# Mutating a Minibinder Against a DUF305 Domain-Containing Protein

The target was a DUF305 domain-containing protein.

Target sequence: MNEHGEHAMDIMKKHDPQSYAQIEDPESYFSALGEDIQQQIWDLSDQLIPTRGEEPPLEYVGLVNMAKFRARGQVYQETIYASIPPEPEEMEEMQPPPSEEQ

Starting binder sequence: PPPPSPAARRSLRDLREMRRSGPAARWVRAHILSRMRRVERSGLPPRRRERELDIYRRLLEEVDREAA

Here is the predicted structure of the unmutated complex.
């Protein structure tokens, strides 16, 4: 399991443990997810790296590093953080109160 | 059209298992949407791109239907 899979697993365990508990084989799931995240980061990074223009070499290296950093952050947001509930409210109301009728 | 990569096939299998589990539907939905964005960014030939997107659209519909 790569670092991306480990991070996704830690986040799901901490912030959405109900979803984590429903995964039959977490090691396989997060290993595959981690590899997929790495591939997505490479693909997006390549798309974000500007075409070499007239930038000085050190400035271009800076642009490449920024593109890689932004790609990782965006992929993590889309594949990991977007799935977390914004509040634990859903956990508190997981069992709605019984209907009060007479 | 060519099949998804081995890693993608494994992820789809796990996504289908989570789909049946109800509360995990948000994670399944997010992963499907992320995969669709990757397909759109990939530069695949248009027919292959549409084929892969259609697979994911159908999975989204199943996820939304079962979560209801």
């Amino acid at each position: 399991m790569n670092e991306h899979g480990e991070h996704a697993m830690d986040i799901m365990k901490k912030h959405d443990p109900q979803s984590y508990a429903q995964i039959e084989d977490p090691e396989s799931y997060f290993s595959a997810l981690g590899e997929d995240i790495q591939q997505q980061i490479w693909d997006l990074s390549d798309q974000l790296i500007p075409t070499r223009g007239e930038e000085p070499p050190l400035e271009y290296v800076g642009l490449v590093n920024m593109a890689k950093f932004r790609a990782r952050g965006q992929v993590y947001q889309e594949t990991i953080y977007a799935s977390i509930p914004p509040e634990p409210e859903e956990m508190e109301e997981m069992q709605p109160p019984p209907s009060e009728e007479q | 059209p060519p099949p998804p990569s081995p890693a993608a096939r494994r992820s789809l299998r796990d996504l289908r298992e989570m789909r049946r589990s109800g509360p995990a539907a948000r994670w399944v939905r997010a992963h499907i949407l992320s995969r669709m964005r990757r397909v759109e960014r990939s530069g695949l030939p248009p027919r292959r791109r549409e084929r892969e997107l259609d697979i994911y659209r159908r999975l989204l519909e199943e996820v939304d239907r079962e979560a209801a």

Every statement about binding here comes from a prediction of the interface, with structures and outcomes alike computed rather than measured.

## The helices and an adjoining loop

The first step paired D14->R in the binder's first helix with H31->L in its second, and together they were predicted to boost binding greatly. D14 had only grazed target S28, whereas the longer, positive R14 lay against target A32, E35 and D36 and formed a salt bridge with D36. L31 kept the histidine's packing against target L33 and T79 and added D36. Binder E17 also gained contact with target A32, and binder S21 with target D25. Arginine plausibly suited the acidic patch and leucine the largely nonpolar one, but their contributions could not be separated. This design became the template, the base for further mutations.

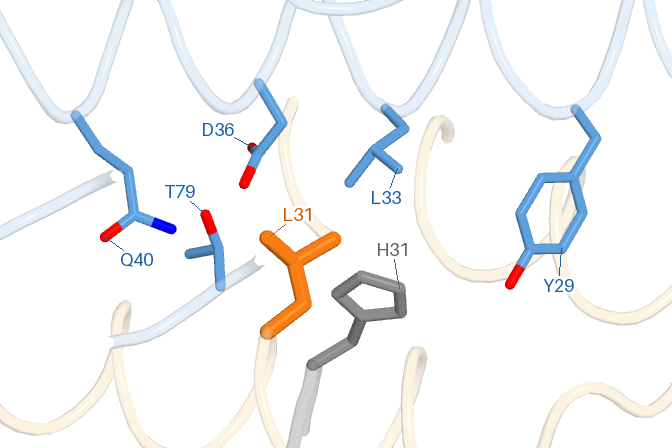
H31->L among target Y29, L33, D36, Q40 and T79, with the old side chain gray, the new one orange and target residues blue. Here and below, any dashes link polar atoms that lie close in one sampled model; only those that persist from model to model count as bonds in the text.

S42->T, in the loop after the binder's second helix, was predicted to be very harmful. Both residues made only marginal contact with target Q47, so the local contacts did not explain the result. Farther away, binder E17 and S21 lost the contacts they had just gained, which may reflect a shift in the whole binder. The template kept S42.

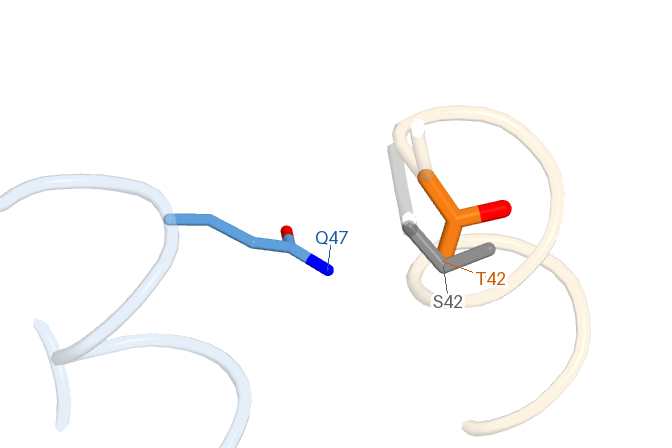
S42->T beside target Q47.

With S21->A, in the first helix, the design was expected to be a stronger binder. Alanine preserved the backbone hydrogen bonds to target E24 and D25 and the packing against Y29, though it no longer rested on D25. Those bonds needed no serine hydroxyl, and alanine's preference for helices may have steadied the backbone that made them. A21 entered the template.

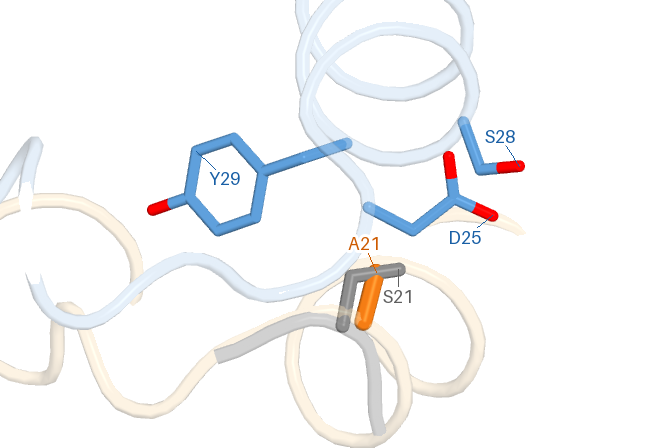
S21->A near target D25, S28 and Y29.

The charge reversal E17->K, in the same helix, was predicted to be harmless but no help. E17 had rested on target A32, while lysine only brushed S28 and A32, and binder R14 lost its own contact with that alanine. Neither the charge nor these small contacts appeared decisive, and E17 stayed.

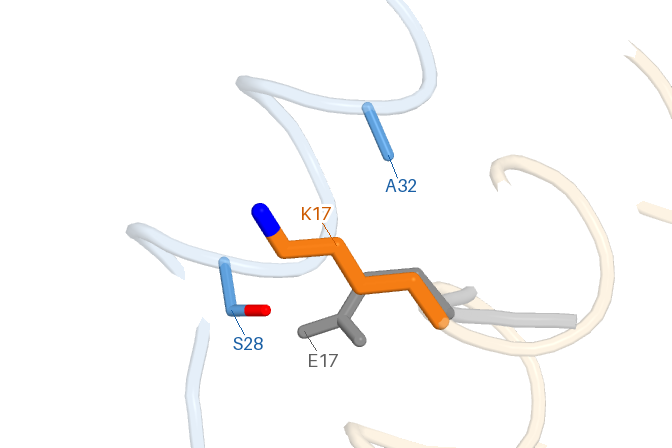
E17->K next to target S28 and A32.

## The nonpolar patch and its acidic neighbors

W27->F, in the binder's second helix, was predicted to diminish binding sharply. Tryptophan had nestled against target I11, M12, I80 and S83 while hydrogen bonding to D16. The variant could not be placed reliably on the target, so its contacts were unknown. Phenylalanine is smaller and lacks the ring NH, suggesting that aromatic character alone was insufficient. W27 was retained.

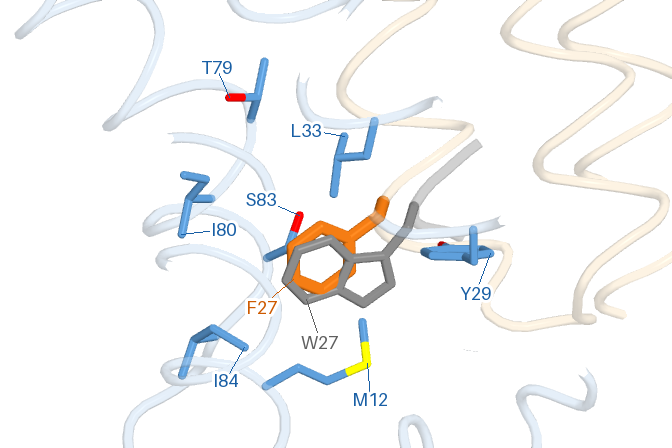
W27->F amid target M12, Y29, L33, T79, I80 and S83.

The next step combined R14->Y and E17->S in the first helix, giving what was expected to be a much weaker binder. Y14 lay against target Y29, A32 and L33 and hydrogen bonded to the backbone of the latter two, but the salt bridge to D36 was gone. S17 gave up target A32 for glancing contacts with E24 and Y29, and binder L31 lost a backbone hydrogen bond to target Q40. The new contacts apparently did not make up for the old, although neither mutation could be blamed alone. Both were dropped.

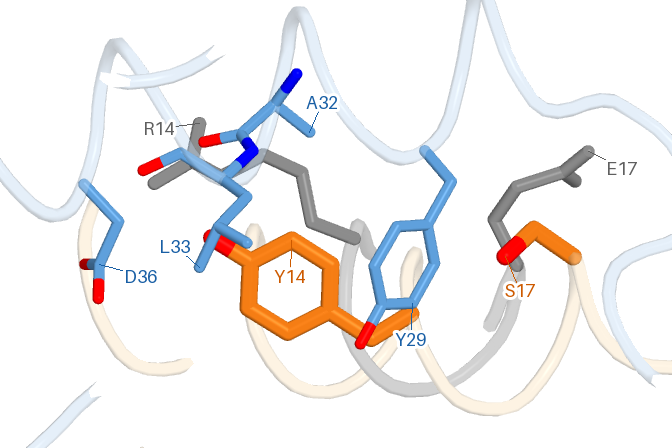
R14->Y and E17->S near target Y29, A32, L33 and D36, with the old binder laid onto the new pose.

## Around the ends of the second helix

R41->G, at the far end of the second helix, was predicted to be helpful. Arginine and glycine alike scarcely reached target Q47, but binder R38 now packed against target Q40. Removing a bulky, like-charged neighbor may have let R38 settle, a reminder that a mutation can act through another residue. G41 was carried forward.

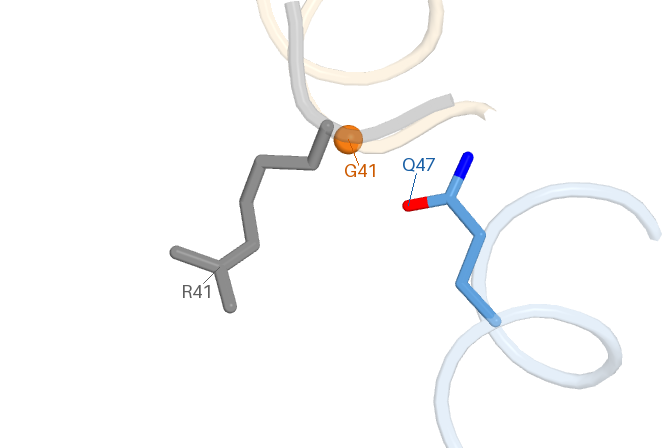
R41->G beside target Q47.

Earlier in that helix, V28->L was predicted to leave binding about the same. Valine had only skimmed target Y29, and the larger leucine did no more, so the extra carbon bought no new packing. The template kept valine.

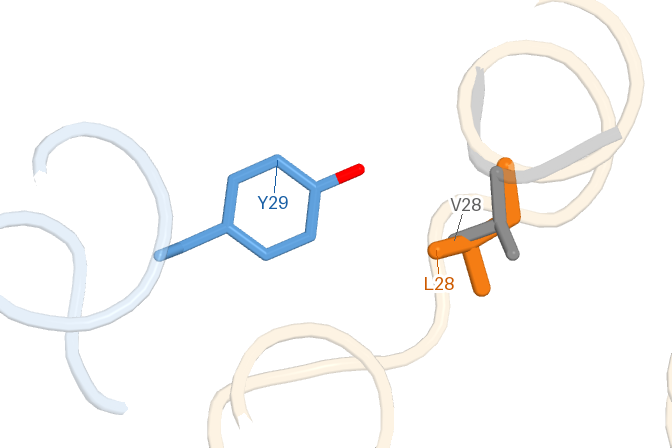
V28->L near target Y29.

P23->N, in the loop between the first and second helices, was predicted to boost binding. Proline had leaned on target Q22, whereas asparagine made a backbone-to-backbone hydrogen bond with it. Asparagine readily adopts turn conformations that most residues disfavor, which may have aligned the loop for this bond. The predicted gain came even though binder A24 lost its packing against target Y29 and binder L31 its backbone bond to target Q40. N23 joined the template.

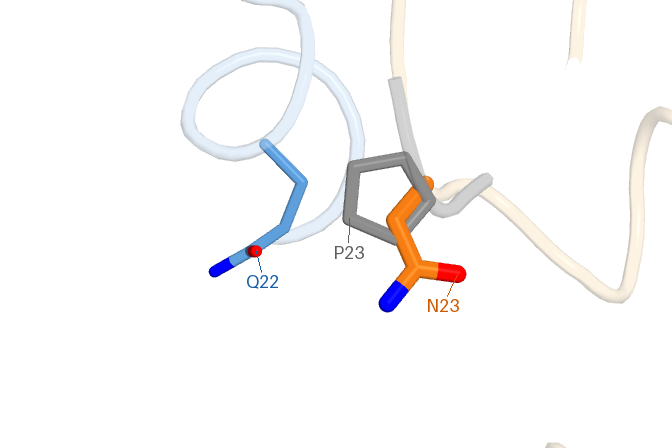
P23->N next to target Q22.

## The middle of the second helix

Made together, V28->E and R35->A were predicted to be severely harmful. V28 had been at the fringe of target Y29, while R35 had packed against target Q40 and formed a salt bridge with D43. No dependable model of the new complex emerged. Losing the bridge and adding negative charge near an acidic target were both plausible causes, and this step could not distinguish them. Neither mutation was kept.

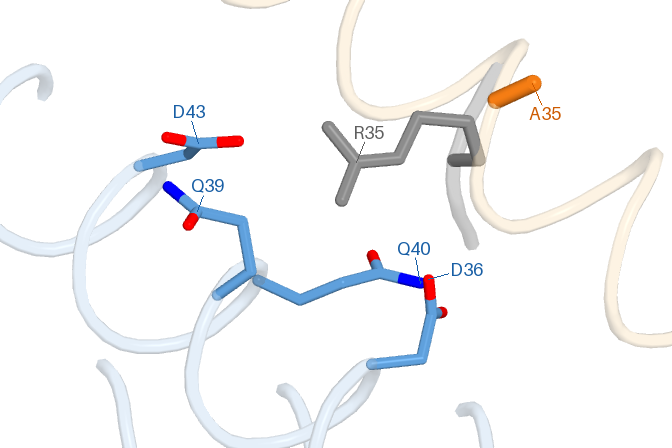
R35->A near target D36, Q39, Q40 and D43, with the variant laid onto the template's pose.

R35->E alone was expected to give a far weaker binder. Again the binder's placement was uncertain. In the template's arrangement, glutamate would have faced target D43 with D36 nearby, probably turning attraction into repulsion. This supported a role for the positive charge, without showing what alanine alone would have done. R35 remained.

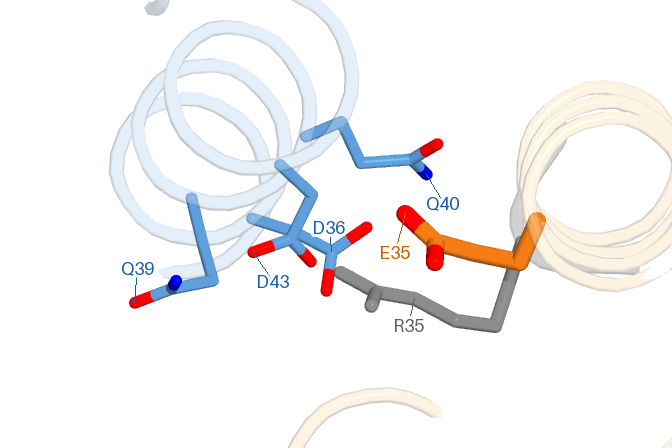
R35->E near target D36, Q39, Q40 and D43, with the variant superimposed on the template's pose.

## The first helix and the connecting loop

In the first helix, M18->V was predicted to diminish binding greatly. Both side chains packed against target Y29, A32 and L33, so the identity of the partners offered no explanation. Long, flexible methionine may have filled the space more snugly than short, branched valine, which is also less suited to helices. M18 was left in place.

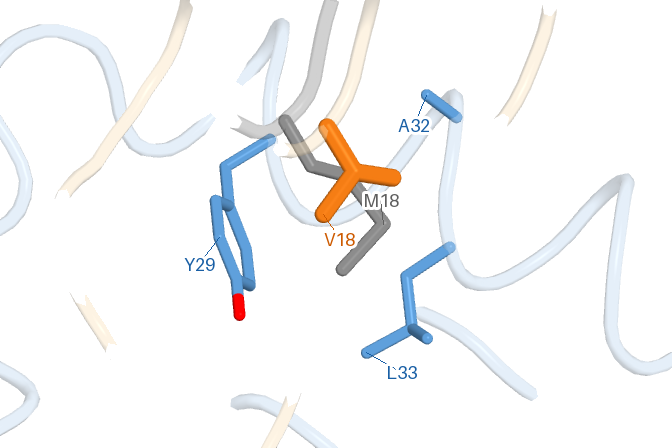
M18->V against target Y29, A32 and L33.

The loop mutation N23->E was predicted to be highly harmful. The backbone hydrogen bond to target Q22 disappeared, leaving only a faint contact. Glutamate has a backbone NH just as asparagine does, so simply being rid of proline seemed insufficient here. Loop shape may have mattered, as may repulsion from target E24 and D25. The template retained N23.

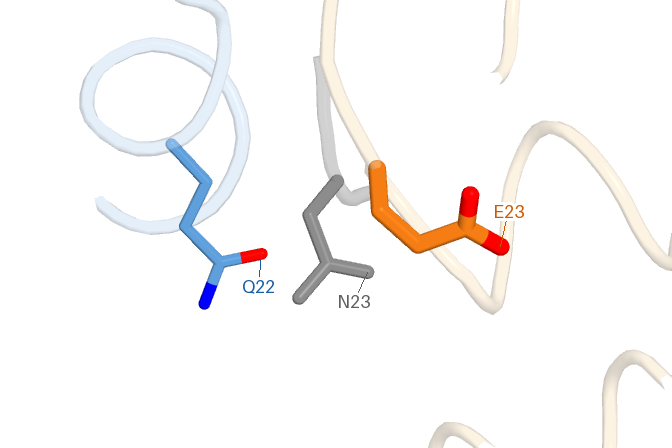
N23->E beside target Q22.

## The long side chains of the second helix

With R38->A, the design was expected to be a weaker binder. Arginine had packed against target Q40 and L44, hydrogen bonded to Q40 and formed a salt bridge with E78. Alanine kept only the backbone hydrogen bond to target Q47. The lost side-chain contacts probably accounted for the decline, and R38 stayed.

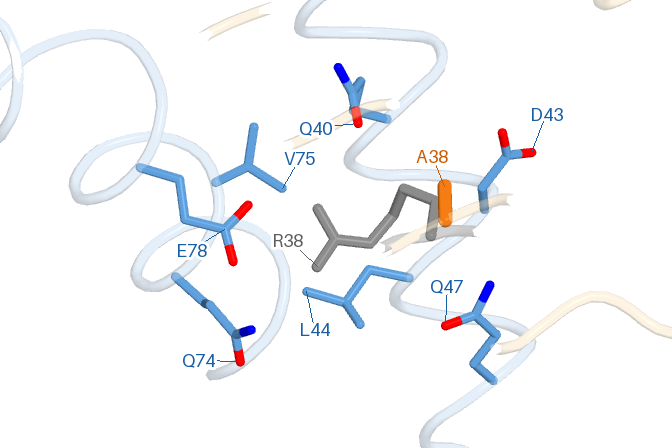
R38->A among target Q40, D43, L44, Q47 and E78.

W27->M was predicted to cause a steep fall in binding. In this template, tryptophan touched target M12, L33, I80 and S83 and hydrogen bonded to D16, while the methionine variant had no trustworthy placement. Like phenylalanine, methionine is hydrophobic but offers neither the broad double ring nor its hydrogen bond donor, so either feature, or both, may have been needed. The mutation was discarded.

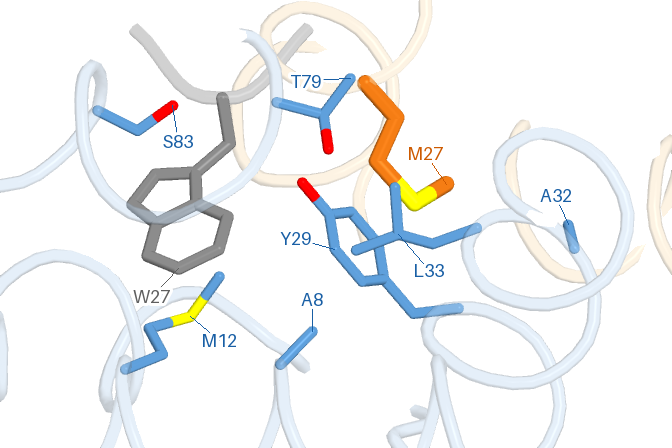
W27->M near target M12, Y29, L33, T79 and S83, with the variant laid onto the template's pose.

At the neighboring position, R26->M was predicted to be very harmful. Arginine had formed a salt bridge with target D16, hydrogen bonded to the backbone of S83 and rested against P85. The new complex could not be modelled with confidence. Methionine keeps much of arginine's length without its charged tip, which pointed to the polar contacts as the likely loss. R26 was kept.

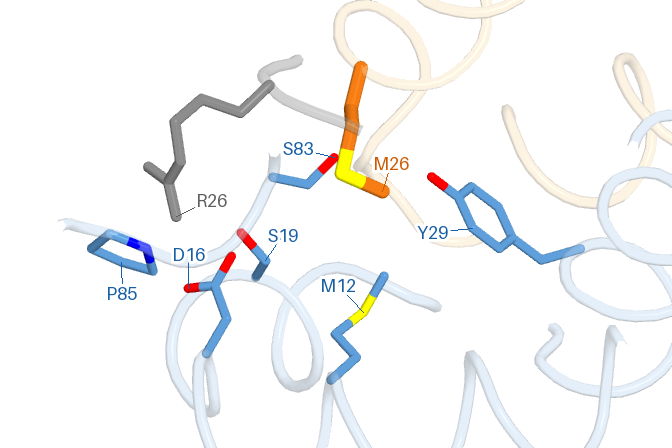
R26->M near target D16, S19, S83 and P85, with the variant superimposed on the template's pose.

## The interface as a whole

The best design carried D14->R, S21->A, P23->N, H31->L and R41->G. It was expected to be a much stronger binder than the starting design, and its interface was predicted with confidence.

Final binder sequence: PPPPSPAARRSLRRLREMRRAGNAARWVRALILSRMRRVEGSGLPPRRRERELDIYRRLLEEVDREAA

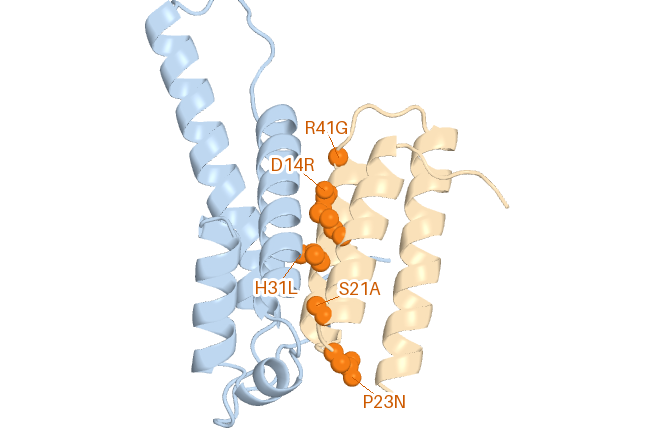
The whole final complex, with the target pale blue, the binder pale orange and side chains that differ from the start as orange spheres.

The predictions favored a hydrophobic center made of binder M18, W27 and L31, all meeting target L33, with the tryptophan also hydrogen bonding to target D16. Around it they favored arginines facing the target's acidic residues: binder R14 with target D36, R26 with D16, R35 with D43 and R38 with E78. Binder S34 and R37 also contacted target E78 but were never varied, and R14 and L31 were introduced only as a pair.

At the binder's edges, the predictions preferred alanine at 21 and asparagine at 23, both bonding through the backbone, along with glycine at 41. They tolerated lysine at 17 and leucine at 28 without benefit. They argued against shrinking W27, replacing the salt-bridging arginines, putting glutamate at 23 or 35, and introducing the branched residues valine at 18 or threonine at 42.